# A minibinder for a bacterial tautomerase-like protein

We begin with a minibinder of 73 residues that the prediction cannot place on its target with any confidence. That target is a bacterial 4-oxalocrotonate tautomerase-like domain-containing protein, and our sequence may cover just one domain of it.

Target: MPILNVKVSAQRSAEMTQKISTTLLELTARILGKDPKVTAIAIDYVDPQDWVVGGQTLAAQGKNSVYFDIKVTDETNTKAEKAQYIAEAFTAFAELLGNLHEESYIYVQDVRATAYGYGGKTQEYRYQHA

Starting design: MKYVLTVRKYEPKKNWLKRVEKLLDFLRANGVTFRVRIEKNKAKIFADMDDKVLEKLLDEGWLEEYSVRPENQ

Here is the predicted structure of the unmutated complex.
């Protein structure tokens, strides 16, 4: 099931962690069909002075950004589902962060079932072995 | 052309079968007739379709695994 890696320019807080995780669990379950009980989310808070877009820091631009990557088992989500997920996730981060830089990146990576898993087992083992 | 489409189960059975059903709906919408064999860990769809339909199916990301079906199968 998926691992979600989030970098945001926001100030670290328990409230922001809760808002991001709640939002992403809902989107991931509804759009991609992934079970929230096995969805993992790791969030990094990055100083805007250390984040550069278009040759300028976010601090200098007065903007926020996100870099969000999610790994999903290949062949379990369609092009249309990924497009919807990317669009809705971008909108959600814009609402959560405010003044979101247009060049904020969301990345849905298909991973072969033989090369991805949790609990020490591949997705291929989990679903293709008796 | 005669194809065998393979949809492997890499997700819980309910989600997998729902994905198979959506693929069958796509084939019906494109005028494709087919037979389906559901196995323990994969679904095989035996279909006669225009190569343009196959190209659209692959572009939409429904699956990556297919083969040309022998004429007498």
């Amino acid at each position: 099931m998926p691992i979600l890696n989030v970098k945001v320019s926001a100030q670290r807080s328990a409230e922001m962690t809760q808002k991001i995780s709640t939002t992403l669990l809902e989107l991931t379950a509804r759009i991609l069909g992934k079970d929230p009980k096995v969805t993992a989310i790791a969030i990094d808070y990055v100083d805007p002075q250390d984040w550069v877009v278009g040759g300028q820091t976010l601090a200098a631009q007065g903007k926020n950004s996100v870099y969000f990557d999610i790994k999903v088992t290949d062949e379990t989500n369609t092009k249309a589902e990924k497009a919807q997920y990317i669009a809705e996730a971008f909108t959600a981060f814009a609402e959560l962060l405010g003044n979101l830089h247009e060049e904020s990146y969301i990345y849905v990576q298909d991973v072969r079932a033989t090369a991805y898993g949790y609990g020490g087992k591949t997705q291929e083992y989990r679903y293709q072995h008796a | 052309m005669k194809y065998v489409l393979t949809v492997r189960k890499y997700e819980p059975k309910k989600n997998w079968l729902k994905r198979v059903e959506k693929l069958l709906d796509f084939l019906r919408a494109n005028g494709v007739t087919f037979r389906v064999r559901i196995e323990k860990n994969k679904a095989k769809i035996f279909a006669d379709m225009d190569d343009k339909v196959l190209e659209k199916l692959l572009d939409e990301g429904w699956l990556e695994e297919y083969s040309v079906r022998p004429e007498n199968q």

Every structure and effect we discuss comes from a computed assessment of the interface, and none is measured. Each variant is built on the running best and compared with it, and all changes are in the binder.

## The binder's early loop and first helix

We first combine Asn15Leu and Arg19Asn, and the variant ranks lower than the start. Both changes lie in the first helix, where one adds a hydrophobic side chain and the other removes a positive charge. With no reliable pose before or after, contacts cannot tell us why.

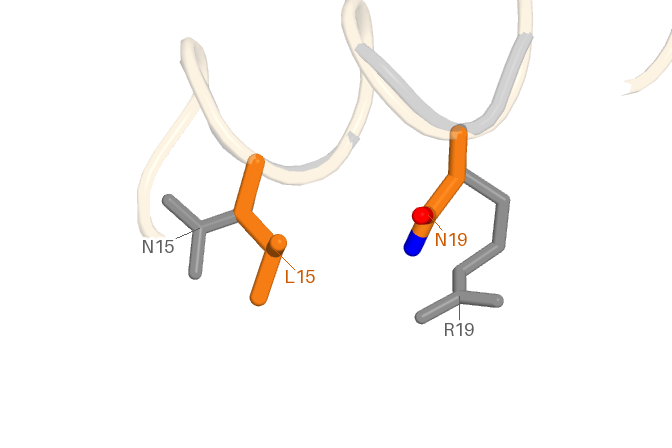
Asn15Leu and Arg19Asn, with the old binder laid onto the new pose, old side chains in gray, new ones in orange, and no target residue (blue in these views) near enough to draw. Only one of the repeated predictions is pictured each time, with dashes for its possible hydrogen bonds; the description keeps to bonds found in a majority of the models.

Glu11Gln, in the loop leading into that helix, is expected to reduce affinity. It replaces an acid with a neutral amide of similar size, and the binder's placement remains uncertain.

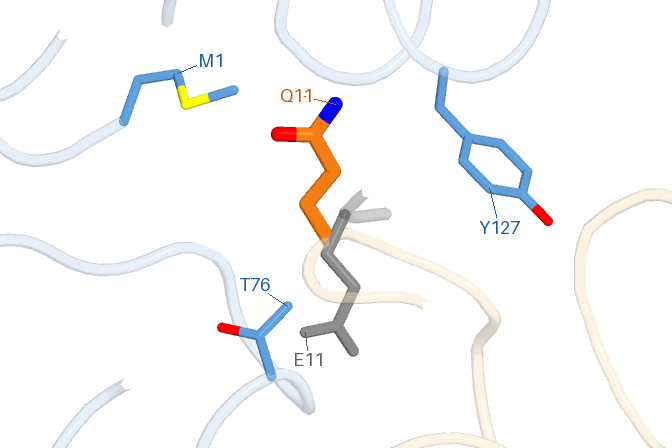
Glu11Gln beside the target's Met1, Thr76 and Tyr127.

With Tyr10Gln and Arg19Asp together, the modelled interaction gets weaker. The loop loses an aromatic ring and the helix has a charge reversed, but we can neither separate these effects nor trace them to contacts.

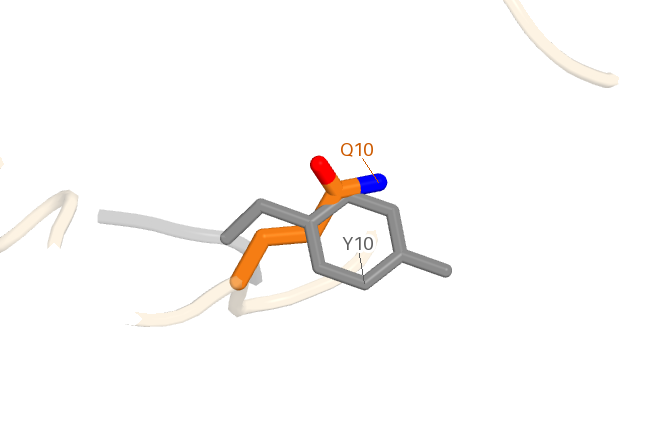
Tyr10Gln, with the old binder laid onto the new pose and no target residue within drawing range.

Glu11Asp also ranks lower. This time the charge stays and the side chain shortens, again without a settled pose to explain the result.

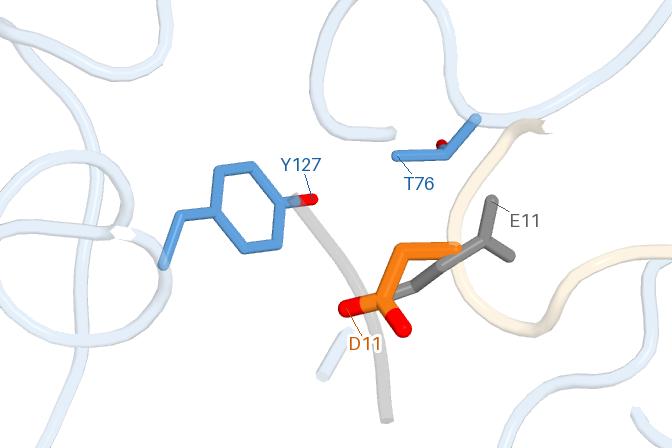
Glu11Asp near the target's Thr76 and Tyr127.

## The loops at either end of the binder

Arg19Ile paired with Glu64His is expected to give a weaker binder. The first helix gains a branched hydrophobic residue, while the loop after the second helix trades an acid for a mostly neutral ring. The docking is still too uncertain to interpret.

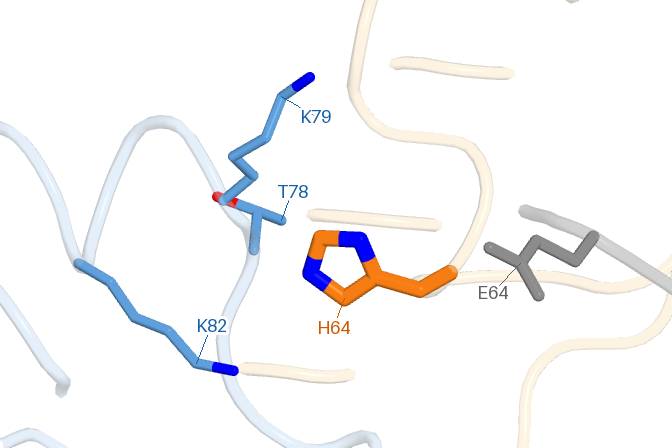
Glu64His with the target's Thr78, Lys79 and Lys82, the old binder laid onto the new pose.

Tyr10Phe is expected to reduce affinity. Only a hydroxyl is removed, so that group may matter, although we have no trustworthy contact to assign to it.

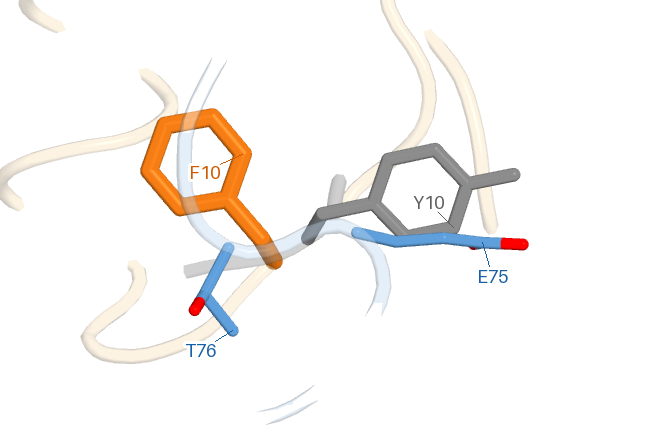
Tyr10Phe near the target's Glu75 and Thr76, the old binder laid onto the new pose.

When Glu11Trp joins Gly61Asn, the variant ranks lower. One loop takes on a bulky ring and the other gives up a flexible glycine. No dependable pose emerges, and the starting design remains the running best.

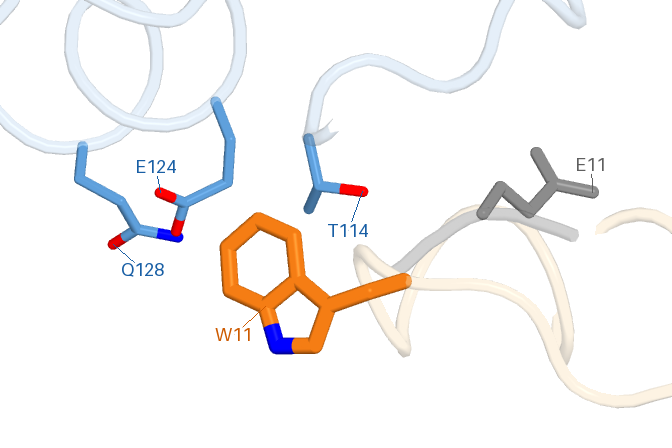
Glu11Trp with the target's Thr114, Glu124 and Gln128, the old binder laid onto the new pose.

With Glu64Arg, the modelled interaction gets much stronger, and the binder now has a confident pose. Arg64 forms a salt bridge with the target's Asp74, lies against its Glu75, and hydrogen bonds to that glutamate through its own backbone. This target loop is acidic, so it plausibly repels the original glutamate and welcomes a long, positive side chain, even with the target's Arg112 close by. The histidine we saw earlier would offer less reach and little charge, though it came with another change. We carry Arg64 forward.

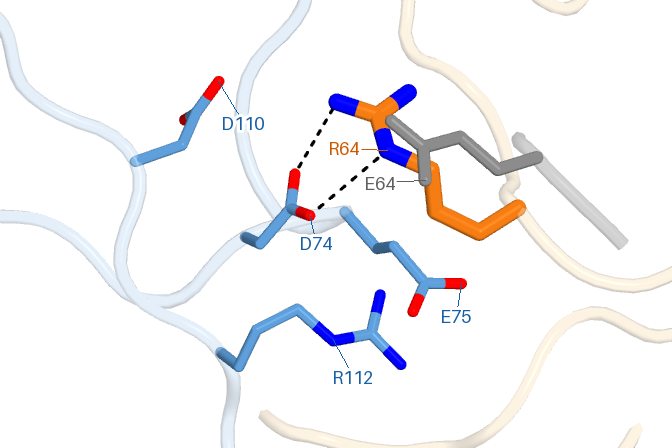
Glu64Arg among the target's Asp74, Glu75, Asp110 and Arg112.

## Facing the target's Lys34 and C-terminal end

The combination of Pro12Ala and Asn15Phe is expected to enhance affinity, and it becomes the running best. The binder's Pro12 rests against the target's Tyr127, whereas Ala12 has no lasting contact. In the first helix, Asn15 hydrogen bonds to the backbone of the target's Gly33, and Phe15 instead lies against Lys34 and Asp35, where its ring may cover the nonpolar parts of those side chains.

Neighbouring binder residues shift too. Arg8 exchanges a hydrogen bond to the target's Gln128 for a salt bridge with Glu124 and packing against Tyr127. Lys9 loses its backbone bond to Gln128, while Tyr10 leaves Glu124 and gains a backbone bond to Gln123. This variant alone cannot tell us which change deserves the credit.

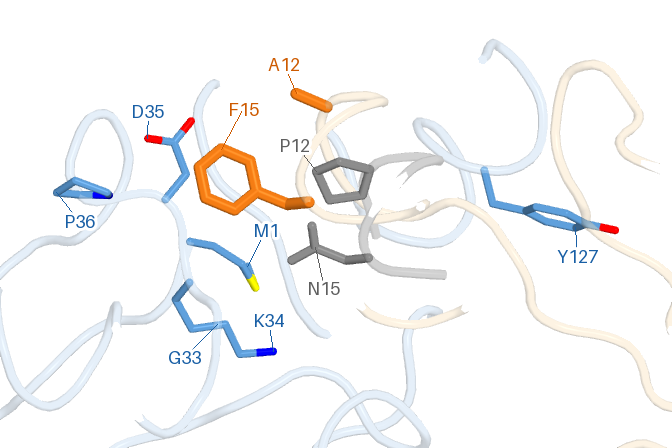
Pro12Ala and Asn15Phe with the target's Gly33, Lys34, Asp35, Pro36 and Tyr127.

Lys40Ser leaves the ranking about where it is. From its binder loop, Lys40 reaches the target's terminal Ala130, touching it and hydrogen bonding to its backbone. The short serine only grazes that residue, which suggests that these contacts contribute little.

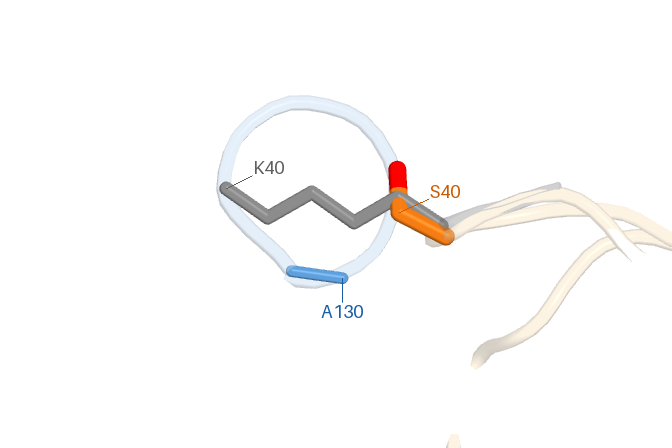
Lys40Ser next to the target's Ala130.

Lys40Glu likewise leaves predicted affinity essentially unchanged. Glutamate gives up the same hydrogen bond and hardly meets the target's Ala130. Since even a reversed charge is tolerated, this looks like a permissive edge of the interface. The running best keeps its lysine.

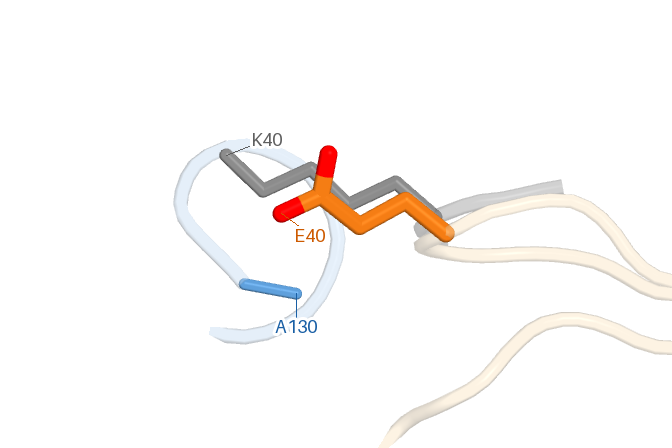
Lys40Glu next to the target's Ala130.

## Binder positions 10, 15 and 19

Tyr10Asn is expected to make a much weaker binder. The tyrosine nestles among the target's Thr73, Thr76, Ala113, Gln123 and Tyr127, with its backbone bonded to Gln123. Asparagine keeps only the packing against Ala113 and adds a hydrogen bond to Gln128.

Around it, the binder's Arg8 loses the target's Glu124 and Tyr127, and Phe15 loses Lys34. New hydrogen bonds from the binder's Lys9 to Tyr127 and Gln128, and a contact between its Glu11 and the target's Thr76, do not compensate. We can infer that a small amide fails to fill this site. Phenylalanine also ranks lower in the starting background, so a ring may be only part of what tyrosine supplies.

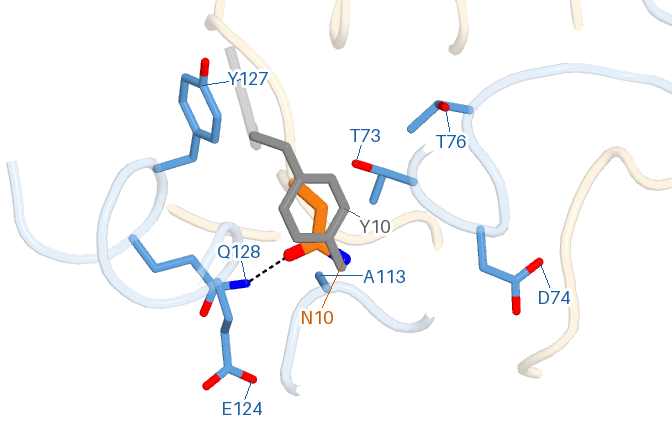
Tyr10Asn amid target residues including Thr73, Thr76, Ala113, Tyr127 and Gln128.

Phe15Asn restores the original residue while keeping Ala12, and it ranks far lower. Packing against the target's Lys34 and Asp35 gives way to the old hydrogen bond with the Gly33 backbone. The binder's Arg8 and Lys9 return to Gln128, Arg8 lets go of Glu124 and Tyr127, and Tyr10 trades its bond to Gln123 for contact with Gln128.

This variant isolates position 15 and points to phenylalanine as the source of the earlier paired gain. Its broad ring seems to help seat the neighbouring loop. We cannot extend that to every hydrophobic residue, since leucine appears only in a lower-ranking pair without a settled pose.

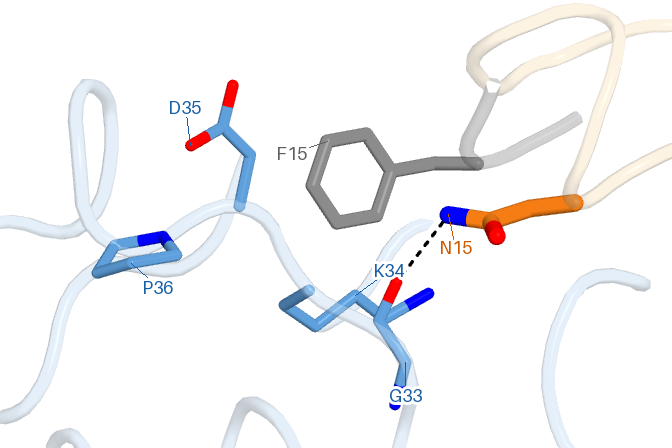
Phe15Asn beside the target's Gly33, Lys34, Asp35 and Pro36.

For Tyr10Asn together with Arg19Asn, the modelled interaction gets much weaker, and the pose itself becomes uncertain. Besides the tyrosine's packing, this pair removes the arginine that rests on the target's Thr76. Tyr10Asn alone retains a pose, so Arg19 may help hold the binder in place, but we never see it changed by itself.

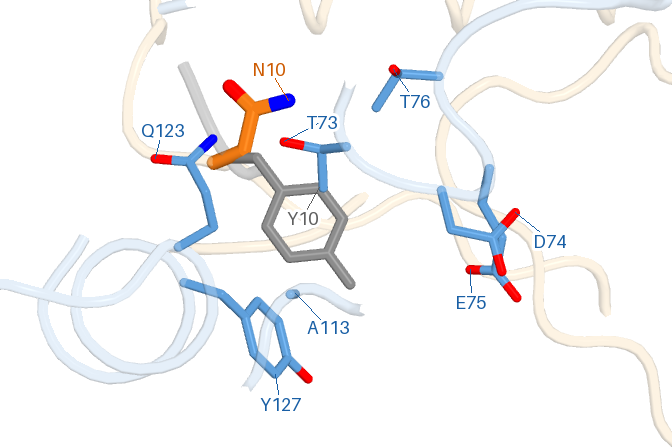
Tyr10Asn with target residues including Thr73, Thr76, Ala113, Gln123 and Tyr127, the variant laid onto the earlier design's pose.

## Along the target's Asp74 to Lys79 stretch

Glu60Tyr with Gly61Arg is expected to reduce affinity sharply, and the binder can no longer be placed confidently. In the running best, Glu60 at the end of the second helix touches the target's Lys79, and their backbones share a hydrogen bond. The binder's Gly61 just brushes the target's Asn77 and Thr78. Larger side chains could crowd this close approach, or losing glycine could distort the turn, but the two changes cannot be separated.

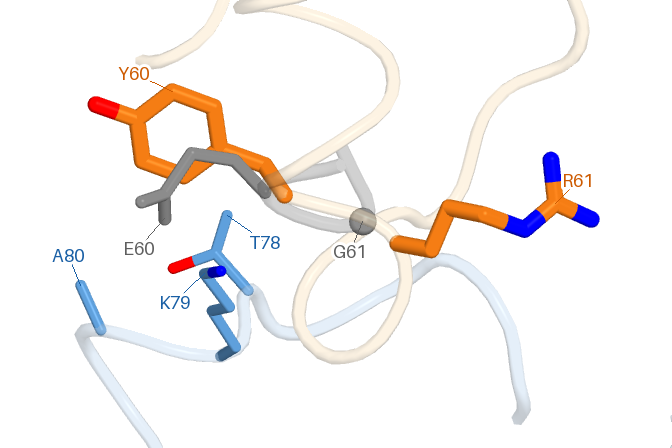
Glu60Tyr and Gly61Arg near the target's Thr78, Lys79 and Ala80, the variant laid onto the earlier design's pose.

With Glu65Lys, the design is expected to be a much stronger binder, and it becomes the running best. The old glutamate only skims the target's Glu75, and the lysine makes no persistent contact at all, so the effect appears indirect. Reversing a negative charge beside an acidic target loop probably lets the surrounding residues settle more favorably.

Consistent with that, the binder's Arg64 gains a salt bridge to the target's Asp110, Tyr66 hydrogen bonds to Asp74, and Arg8 moves its salt bridge from Glu124 to Glu75. The binder's Glu60 stops packing against Lys79 but keeps the backbone bond.

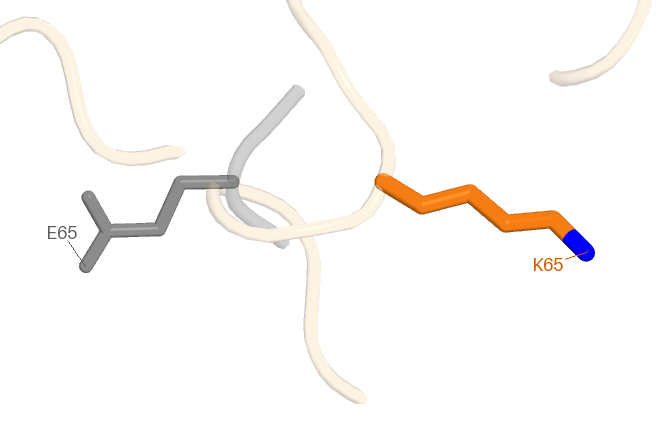
Glu65Lys, with the old binder laid onto the new pose and no target residue close enough to appear.

## The whole interface

The best design overall carries Pro12Ala, Asn15Phe, Glu64Arg and Glu65Lys. It ranks far higher than the start and has a confidently predicted interface.

Final design: MKYVLTVRKYEAKKFWLKRVEKLLDFLRANGVTFRVRIEKNKAKIFADMDDKVLEKLLDEGWLRKYSVRPENQ

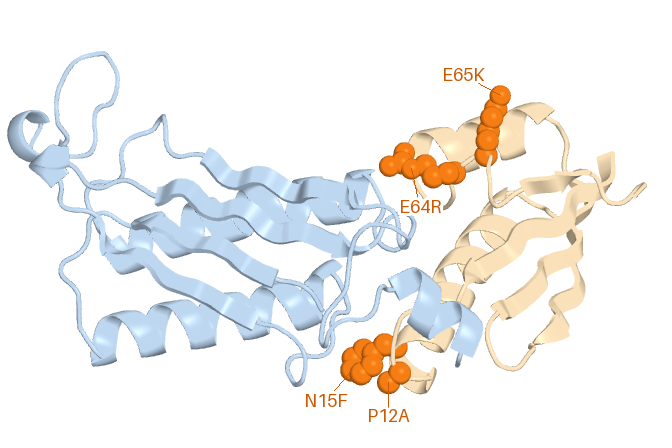
The whole final complex, with the target in pale blue, the binder in pale orange and the side chains that differ from the start as orange spheres.

So what does this target want? The predictions favor positive charge facing its acidic Asp74, Glu75 and Asp110. Arginine at binder position 64 engages them directly, joined by Arg8, while lysine at 65 seems to help without a contact of its own. The binder's Tyr66 and Ser67 add hydrogen bonds to the same target loop.

They also favor aromatic packing, with tyrosine at binder position 10 against the target's Thr73, Ala113, Gln123 and Tyr127, and phenylalanine at 15 against Lys34 and Asp35. Other modelled contacts have no test of their own: the binder's Arg19 and Trp62 lie on the target's Thr76 and Thr78, Lys22 pairs with Glu81, Asp59 with Lys79, and Asn41 meets Tyr127.

Binder position 40 tolerates serine or glutamate as well as lysine. What the predictions advise against is glutamate at 64 or 65, asparagine at 10 or 15, and bulky replacements made together at 60 and 61, where the binder's backbone meets the target's Lys79.